# Fitting a helical minibinder to Enterococcus Prp

Nonpolar side chains gain by hiding from water, but polar ones pay for burial unless they find a partner. A binder must balance these demands on the ribosomal processing cysteine protease Prp of Enterococcus, where a largely helical site mixes hydrocarbon patches with hydroxyls, amides and charges. All structures and binding outcomes here are computed, not measured.

Target: MIKATFIKSNGSYISYEITGHAHYAEPGKDIVCAGVSTLFITITNQLLCKSYVKLQDKKVSILNPDEIDNALVEALLCGLYDIQQNYPNYVSVEVSKKWTANMKYAVHGYSKTFHSRDEAIKFAESVSVSRSRVLMICPPGLLQKNFDRGKLVAEKTR

Starting 80-residue binder: GRERRRAASPILRAYFRAVQKAAKILSRLAKKNPRARRRLRRLLERMNSAFDELAEASGADDSDPRRFRSWIARRFRRLR

Predicted complex (target, then binder):
């Protein structure tokens, strides 16, 4: 059986993993394995264009997913649910919810912290109207967003 | 037979529907975001090659594949 496991933290998908084999047909002729693998690769390649996404074997980790990242993961999840619906003995899809203590956003030079990505962005945008090079630090501190003139102008991973 | 020409495998349908959702999201952003436009082009390119791979592996007939290919071609035209 193929197992697809998604981890959702504070409303965002932070990882997903595909393990196992469908055993629907012999290797090389297993359309369930081929379909799951092809869908996984297609969506994962869209995410891997970003430096804060890592693929190790068949596990994908997403540092501070944005709206587009979450929509792409949701598309993958929906496709896997459709496969599971037609092949329930060969594919199992799970979504696990996880709380992480390290989900605070900060803006460099300010003591205020945020649990909401959108609130942190709004604050960084507001202060960057009158100040240049406003840096927003995304948990766990590996991704930085640079704001200038009320707009996001750059992203950098450490 | 004729019945096989009318049906795409559930795998082809699941793949196409899923990636179609991703393409529609990127399309809405592509007008204002050059990065989203480039990602959409790459996604459409991958859909074409992946479709051929899955169709060959599944032995699917060409009736439903033509609709998927037509949809992809129309999206390429809209990128201009």
């Amino acid at each position: 059986m193929i197992k697809a496991t998604f981890i959702k933290s504070n409303g965002s998908y932070i990882s997903y993993e595909i393990t196992g084999h469908a055993h629907y047909a012999e290797p090389g002729k297993d359309i369930v394995c081929a379909g799951v693998s092809t869908l996984f690769i297609t969506i994962t390649n869209q995410l891997l264009c970003k430096s804060y996404v890592k693929l190790q074997d068949k596990k994908v980790s997403i540092l501070n997913p944005d709206e587009i990242d979450n929509a792409l993961v949701e598309a993958l999840l929906c496709g896997l649910y459709d496969i599971q619906q037609n092949y329930p003995n060969y594919v199992s899809v799970e979504v696990s919810k996880k709380w992480t203590a390290n989900m605070k956003y900060a803006v460099h030079g300010y003591s205020k912290t945020f649990h909401s990505r959108d609130e942190a962005i709004k604050f960084a945008e507001s202060v960057s109207v009158s100040r240049s090079r406003v840096l927003m630090i995304c948990p766990p501190g590996l991704l930085q967003k640079n704001f200038d003139r009320g707009k996001l102008v750059a992203e950098k991973t450490r | 037979g004729r019945e096989r020409r009318r049906a795409a495998s559930p795998i082809l349908r699941a793949y196409f529907r899923a990636v179609q959702k991703a393409a529609k999201i990127l399309s809405r952003l592509a007008k204002k975001n050059p990065r989203a436009r480039r990602r959409l082009r790459r996604l459409l390119e991958r859909m074409n090659s992946a479709f051929d791979e899955l169709a060959e592996a599944s032995g699917a007939d060409d009736s439903d594949p033509r609709r998927f290919r037509s949809w992809i071609a129309r999206r390429f035209r809209r990128l201009r």

Replacements are always in the binder. Each mutant is made from, and compared with, the best design so far, and is carried forward only where stated.

## Helix 1 and its hydrophobic neighbors

Problem: With P10I/Y15E/R42N/S58M, would the complex be more or less stable?

Solution: Less stable, the prediction says. Binder Y15 lies against target T38, L39 and T42 and hydrogen-bonds to T42, whereas E15 reaches only T38. Binder I10 loses target Y87, M58 loses target I31, and the pose shifts. Trading a ring for a charge beside nonpolar surface is a plausible cause.

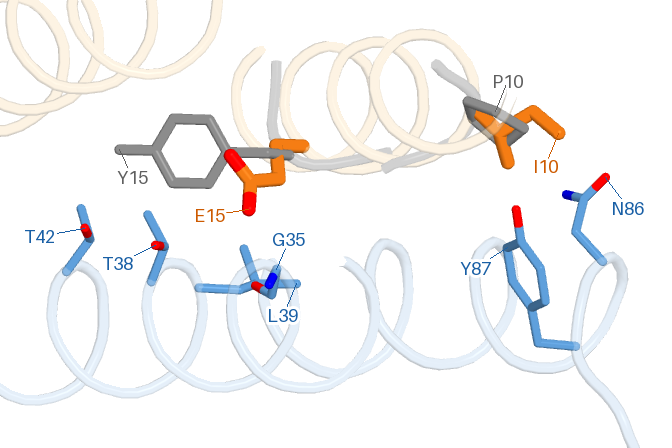
Y15E and P10I near target T38, L39, T42, N86 and Y87, with old side chains gray, new ones orange and target residues blue. The close-ups each come from a single predicted structure, whose polar contacts are dashed; a bond that most other predictions lack is treated as absent in the text.

Problem: Is I11M/A22M/S58Y predicted to be affinity-enhancing, affinity-reducing or affinity-neutral?

Solution: Strongly affinity-reducing, as modelled. All three side chains touch more: M11 adds target G35, M22 meets target I43 and A75, and Y58 spreads beyond target I31. But the pose moves and binder Y15 loses target T42. The added bulk may lever the binder out of place.

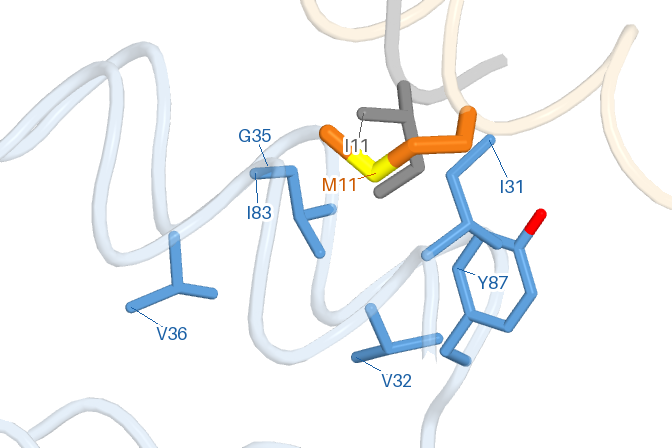
I11M beside target I31, G35, I83 and Y87.

Problem: What is I11F/L26N/A57W likely to do to binding?

Solution: It is expected to diminish it greatly. No reliable pose emerges, so the contacts cannot say why. Binder I11 sits among target I31, I83 and Y87, where a rigid ring may not fit.

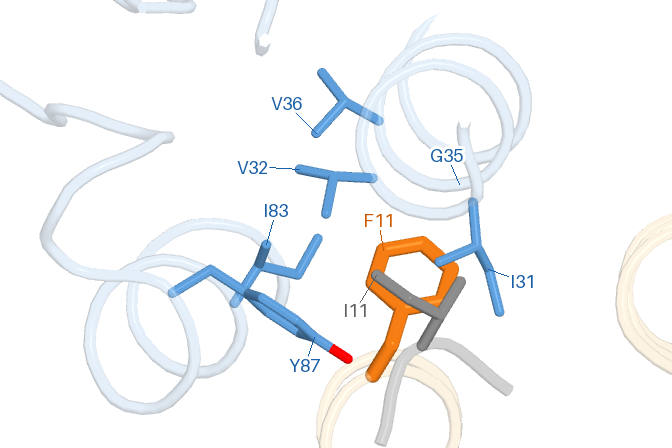
I11F among target I31, I83 and Y87.

Problem: Assume V19N/R42Y/A57L is introduced. Is binding predicted to drop?

Solution: Yes, it is predicted to drop. Binder L57 gains target I31 and Y42 grazes target Q46, but N19 only skims the target T42 that valine rested against. An unpartnered amide near target L39 and I43 may be costly to bury.

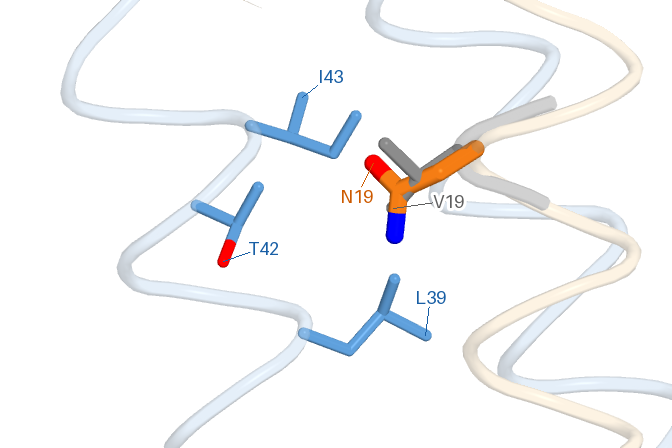
V19N near target L39, T42 and I43.

## Around target A75

Problem: Is P10V/K21H/R42S/A50D expected to improve, impair or maintain binding?

Solution: It is predicted to improve binding. Binder H21 settles against target E74, A75 and C78, the last two of which lysine only brushed. On helix 2, S42 hydrogen-bonds to target Q46 and D50 to target T42, while binder V10 keeps proline's contacts. Compact polar groups finding partners may explain the gain, though no replacement is isolated. This becomes the best design so far.

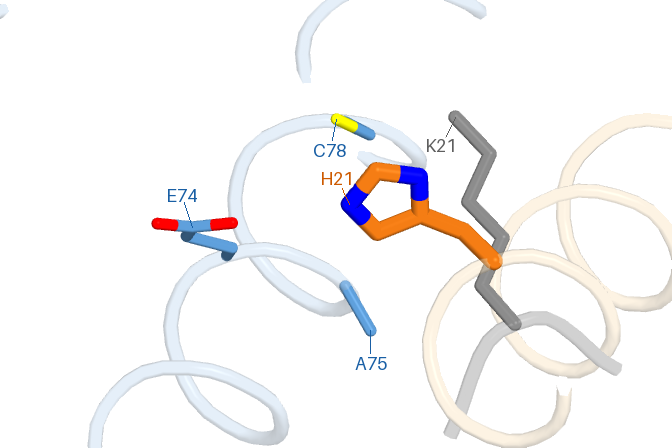
K21H beside target E74, A75 and C78.

Problem: Would E3Q/A18S/R46K make the complex more or less stable?

Solution: The modelled complex is less stable. Binder S18 exchanges alanine's contact with target L39 for a hydrogen bond to the backbone of target A75. Q3 and K46 remain marginal, and binder L54 loses target A34. The new bond may not repay burying a hydroxyl.

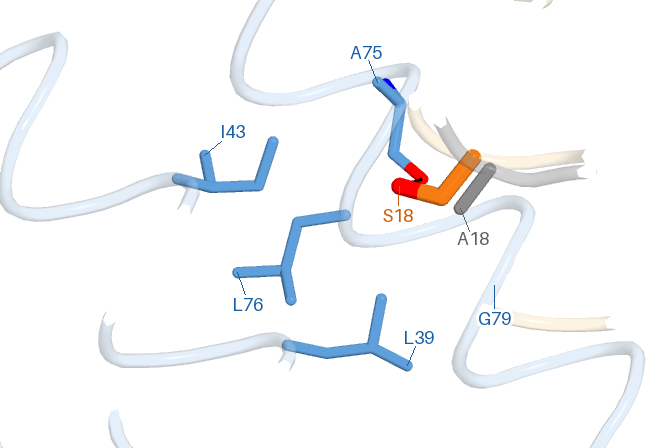
A18S near target L39, A75 and G79.

Problem: How would you categorise the effect of E3I/A18H/L43K on predicted affinity?

Solution: It is predicted to be sharply affinity-reducing, with no dependable pose to inspect. Histidine may crowd the space binder A18 occupies beside target L39, while K43 puts a charge where leucine lay against target Q46.

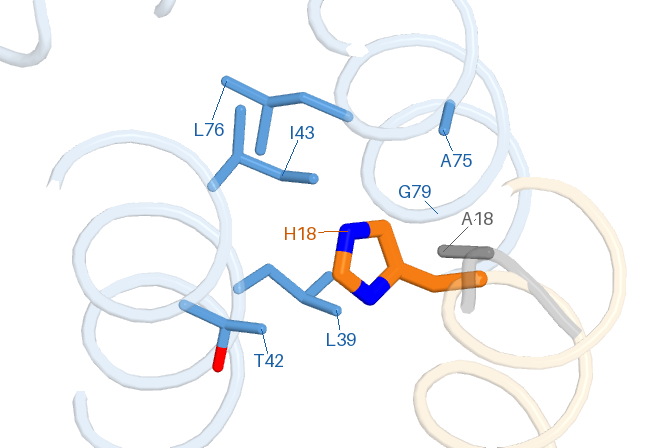
A18H near target L39, I43, A75 and G79.

## From target Y87 to Q46

Problem: What should A7R/I11T/L29F/R46E do to binding?

Solution: It is predicted to weaken it a great deal. Hydrogen bonds form from binder R7 to target Y24 and Y87, T11 to target Y87, and E46 to target N45 and Q46. F29 keeps leucine's partners. Yet T11 gives up target I31, V32 and I83, suggesting that polar bonds substitute poorly for this hydrophobic packing.

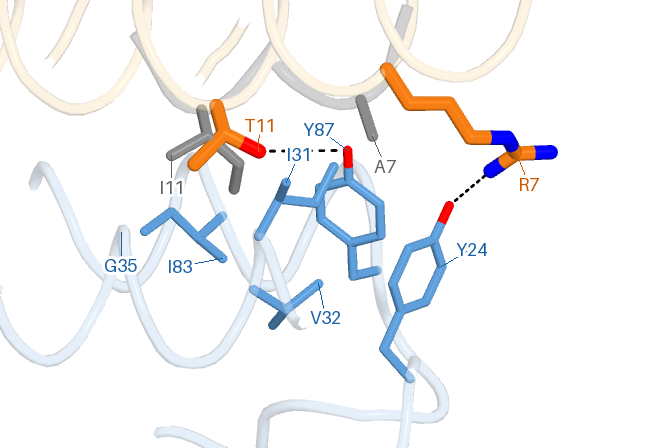
I11T and A7R near target Y24, I31, I83 and Y87.

Problem: Suppose H21F/A36R/L54I/S58D goes in. Is binding predicted to fall?

Solution: Yes, the predicted fall is steep. Binder F21 keeps histidine's neighbors and R36 gains a salt bridge to target E67. However, I54 holds only target T38, losing A34 and G35, and D58 sets a charge against target I31. Poorer coverage of this nonpolar stretch may be responsible.

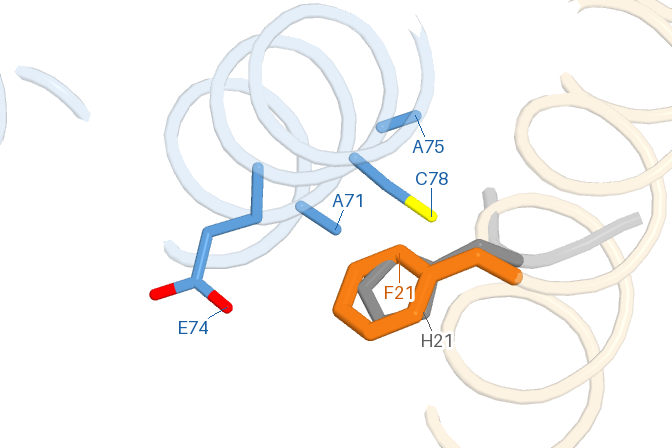
H21F beside target E74, A75 and C78.

Problem: Estimate whether Y15S/L29V/R35Q/L43H improves, impairs or maintains predicted binding.

Solution: It is expected to impair binding severely. Binder H43 keeps target Q46 and adds L72, but S15 scarcely reaches target L39, V29 loses target I68, and Q35 loses arginine's salt bridge to target D66. The pose shifts, perhaps because these shorter side chains leave gaps.

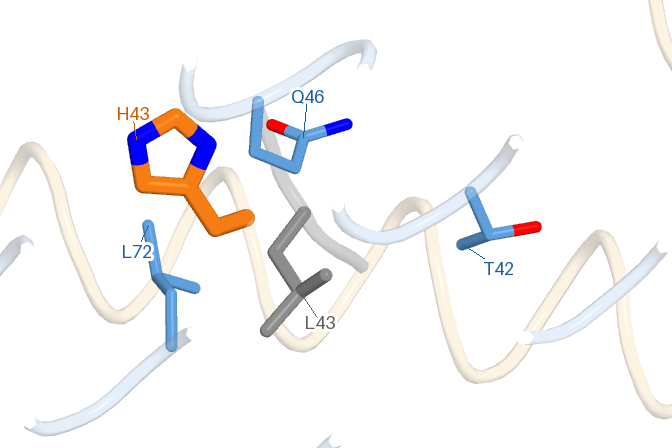
L43H near target T42, Q46 and L72.

Problem: If I11T/A18H/R46I went into the binder, how would the complex's stability change?

Solution: It is computed to be much less stable. Binder T11 trades its hydrophobic cluster for target G35 alone, H18 meets target A75 and G79 instead of L39, and I46 contributes little. Binder D50 also loses its bond to target T42. Histidine may be wedging the surfaces apart.

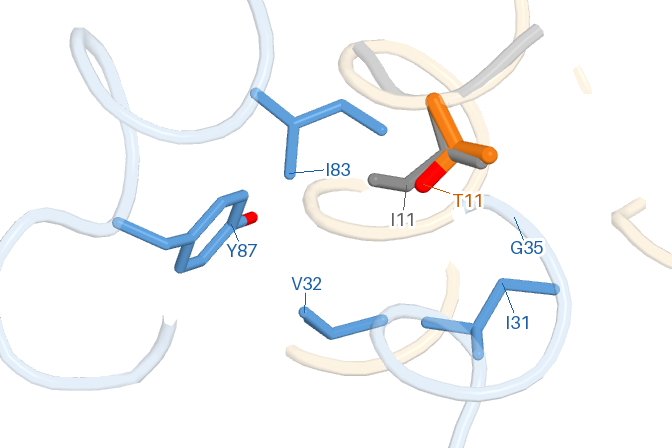
I11T near target I31, G35, I83 and Y87.

## Around target T42 and Q46

Problem: Categorise the effect of I11V/Y15F/H21K on predicted affinity.

Solution: About affinity-neutral, by prediction. Binder F15 covers target T38, L39 and T42 without tyrosine's hydrogen bond, suggesting that the ring matters more than the hydroxyl. V11 loses several partners but stays nonpolar against target I31, and K21 retains target E74 and C78.

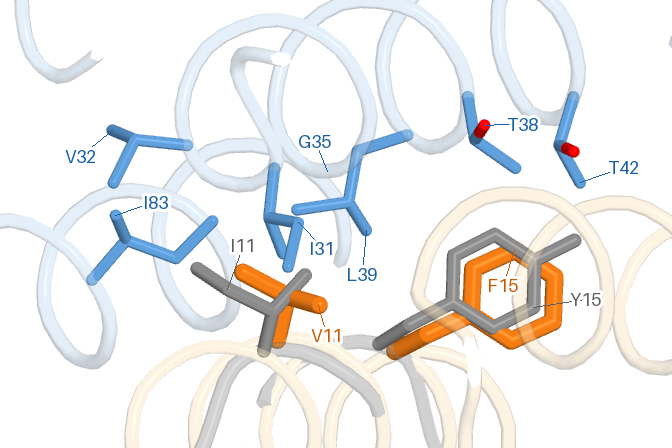
I11V and Y15F near target I31, G35, T38, L39 and T42.

Problem: What is the likely effect of Y15T/L29K/S42Y/D50Q?

Solution: A large predicted loss of binding. Binder T15 touches only target L39, while Y42 and Q50 forfeit the hydrogen bonds to target Q46 and T42. K29 gains a salt bridge to target E67 but leaves I68, apparently too little compensation.

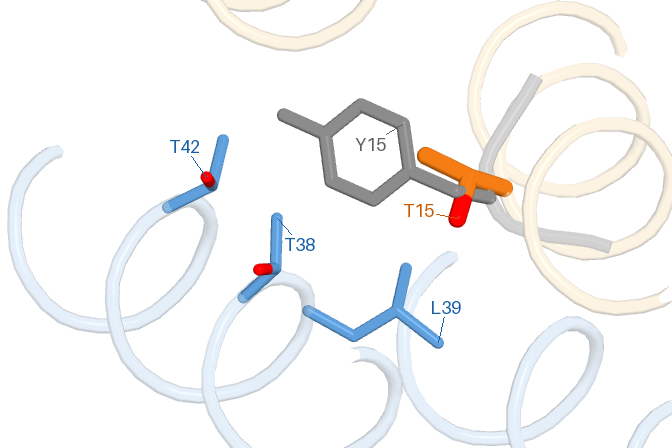
Y15T beside target T38, L39 and T42.

Problem: Assume K32R/R39I/S42Q/D50N is made. Is binding predicted to drop?

Solution: No, it is predicted to stay about level. Binder Q42 preserves the hydrogen bond to target Q46, I39 still touches target Q46 and L72, and R32 makes no steady contact. Binder N50 and Y15 both lack bonds to target T42, so those seem dispensable here, perhaps offset by binder R35's new salt bridge to target D69.

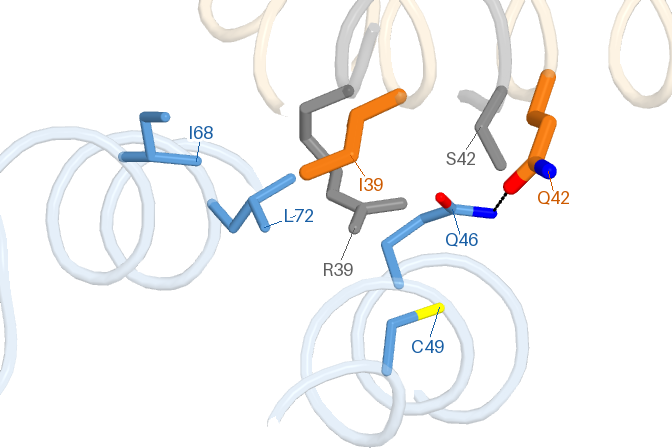
R39I and S42Q near target Q46, C49, I68 and L72.

## The target helix from I31 to T42

Problem: Is V19A/S49R/S58I expected to improve, impair or maintain binding?

Solution: It is predicted to improve binding greatly. Binder I58 rests on target I31, which serine only grazed, a natural hydrocarbon pairing. Binder R46 gains a hydrogen bond to target N45, and L26 reaches target A71. A19 and R49 make no steady contact but could stabilize their helices, so the credit cannot be assigned. This becomes the best design so far.

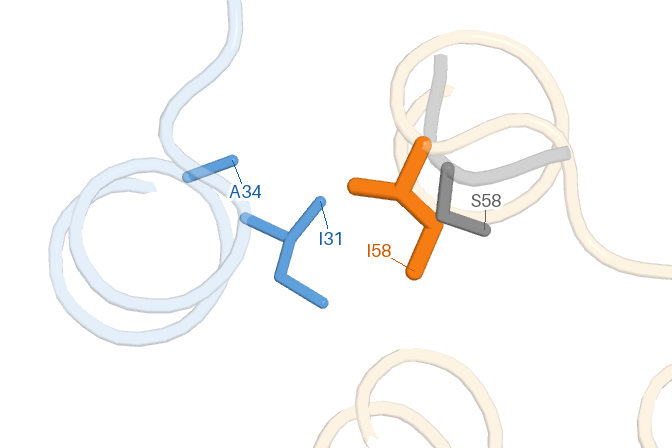
S58I beside target I31 and A34.

Problem: With A7G/Y15R/L29Y/L54G, would the complex be more or less stable?

Solution: Far less stable in the model, which finds no trustworthy pose. The glycines remove side chains that met target Y24 and I31 (binder A7) and target A34, G35 and T38 (binder L54), and may loosen both helices. R15 also replaces the ring with a charge.

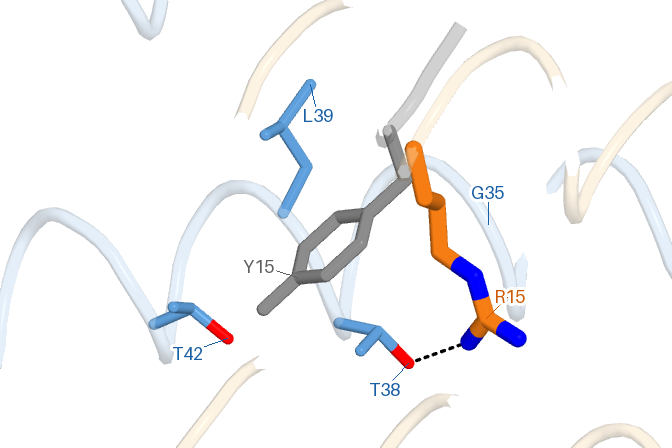
Y15R near target T38, L39 and T42.

Problem: Is V10Y/Y15L/A18W/A36W predicted to enhance affinity, reduce it or leave it unchanged?

Solution: It is expected to reduce affinity heavily, again leaving no credible pose. Tryptophans may not fit where binder A18 faces target A75 and G79 and binder A36 meets target I68. L15 cannot be judged separately.

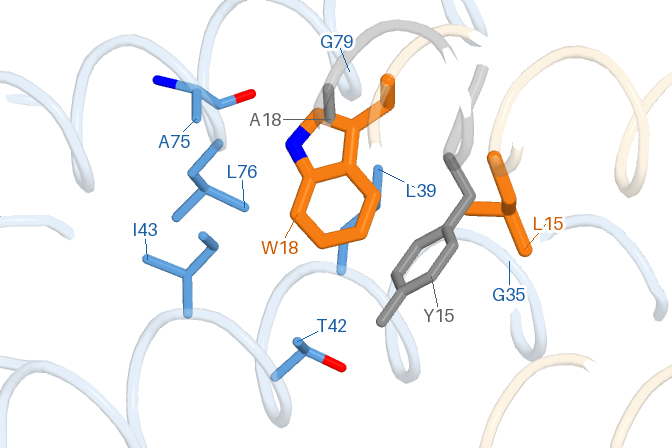
A18W and Y15L near target L39, T42, A75 and G79.

## What the site asks of a binder

The best design overall carries P10V/V19A/K21H/R42S/S49R/A50D/S58I and is predicted to bind far better than the start.

Final binder: GRERRRAASVILRAYFRAAQHAAKILSRLAKKNPRARRRLRSLLERMNRDFDELAEAIGADDSDPRRFRSWIARRFRRLR

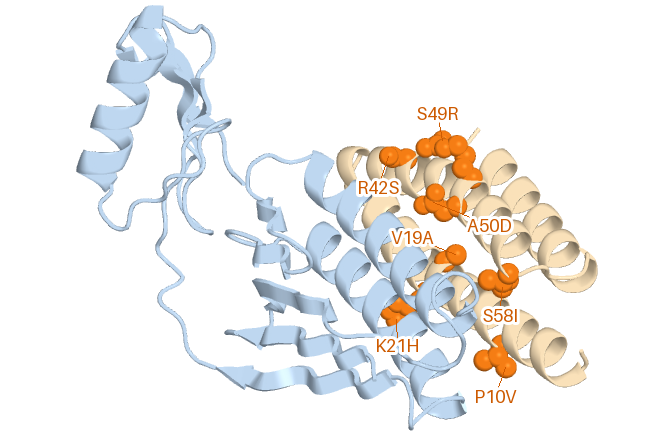
The final complex, with the target pale blue, the binder pale orange and side chains differing from the start as orange spheres.

Every mutant combines replacements, so these preferences are inferences. The predictions favor a hydrophobic core: isoleucine or valine at binder 11 against target I31, tyrosine or phenylalanine at 15 across target T38, L39 and T42, leucine at 54 over target A34 and G35, and isoleucine at 58 beside target I31. Binder L26, L29 and A36 cover target I68, and position 18 fares best as alanine.

Around this core, the favored design has partnered polar groups: binder H21 with target E74, R17 with target D82, S42 with target Q46, R46 with target N45 and D50 with target T42. Several of these positions tolerate alternatives.

The predictions argue against losing the ring at binder 15, placing threonine or bulkier residues at 11, enlarging 18, and giving up hydrophobic packing to gain a hydrogen bond or salt bridge.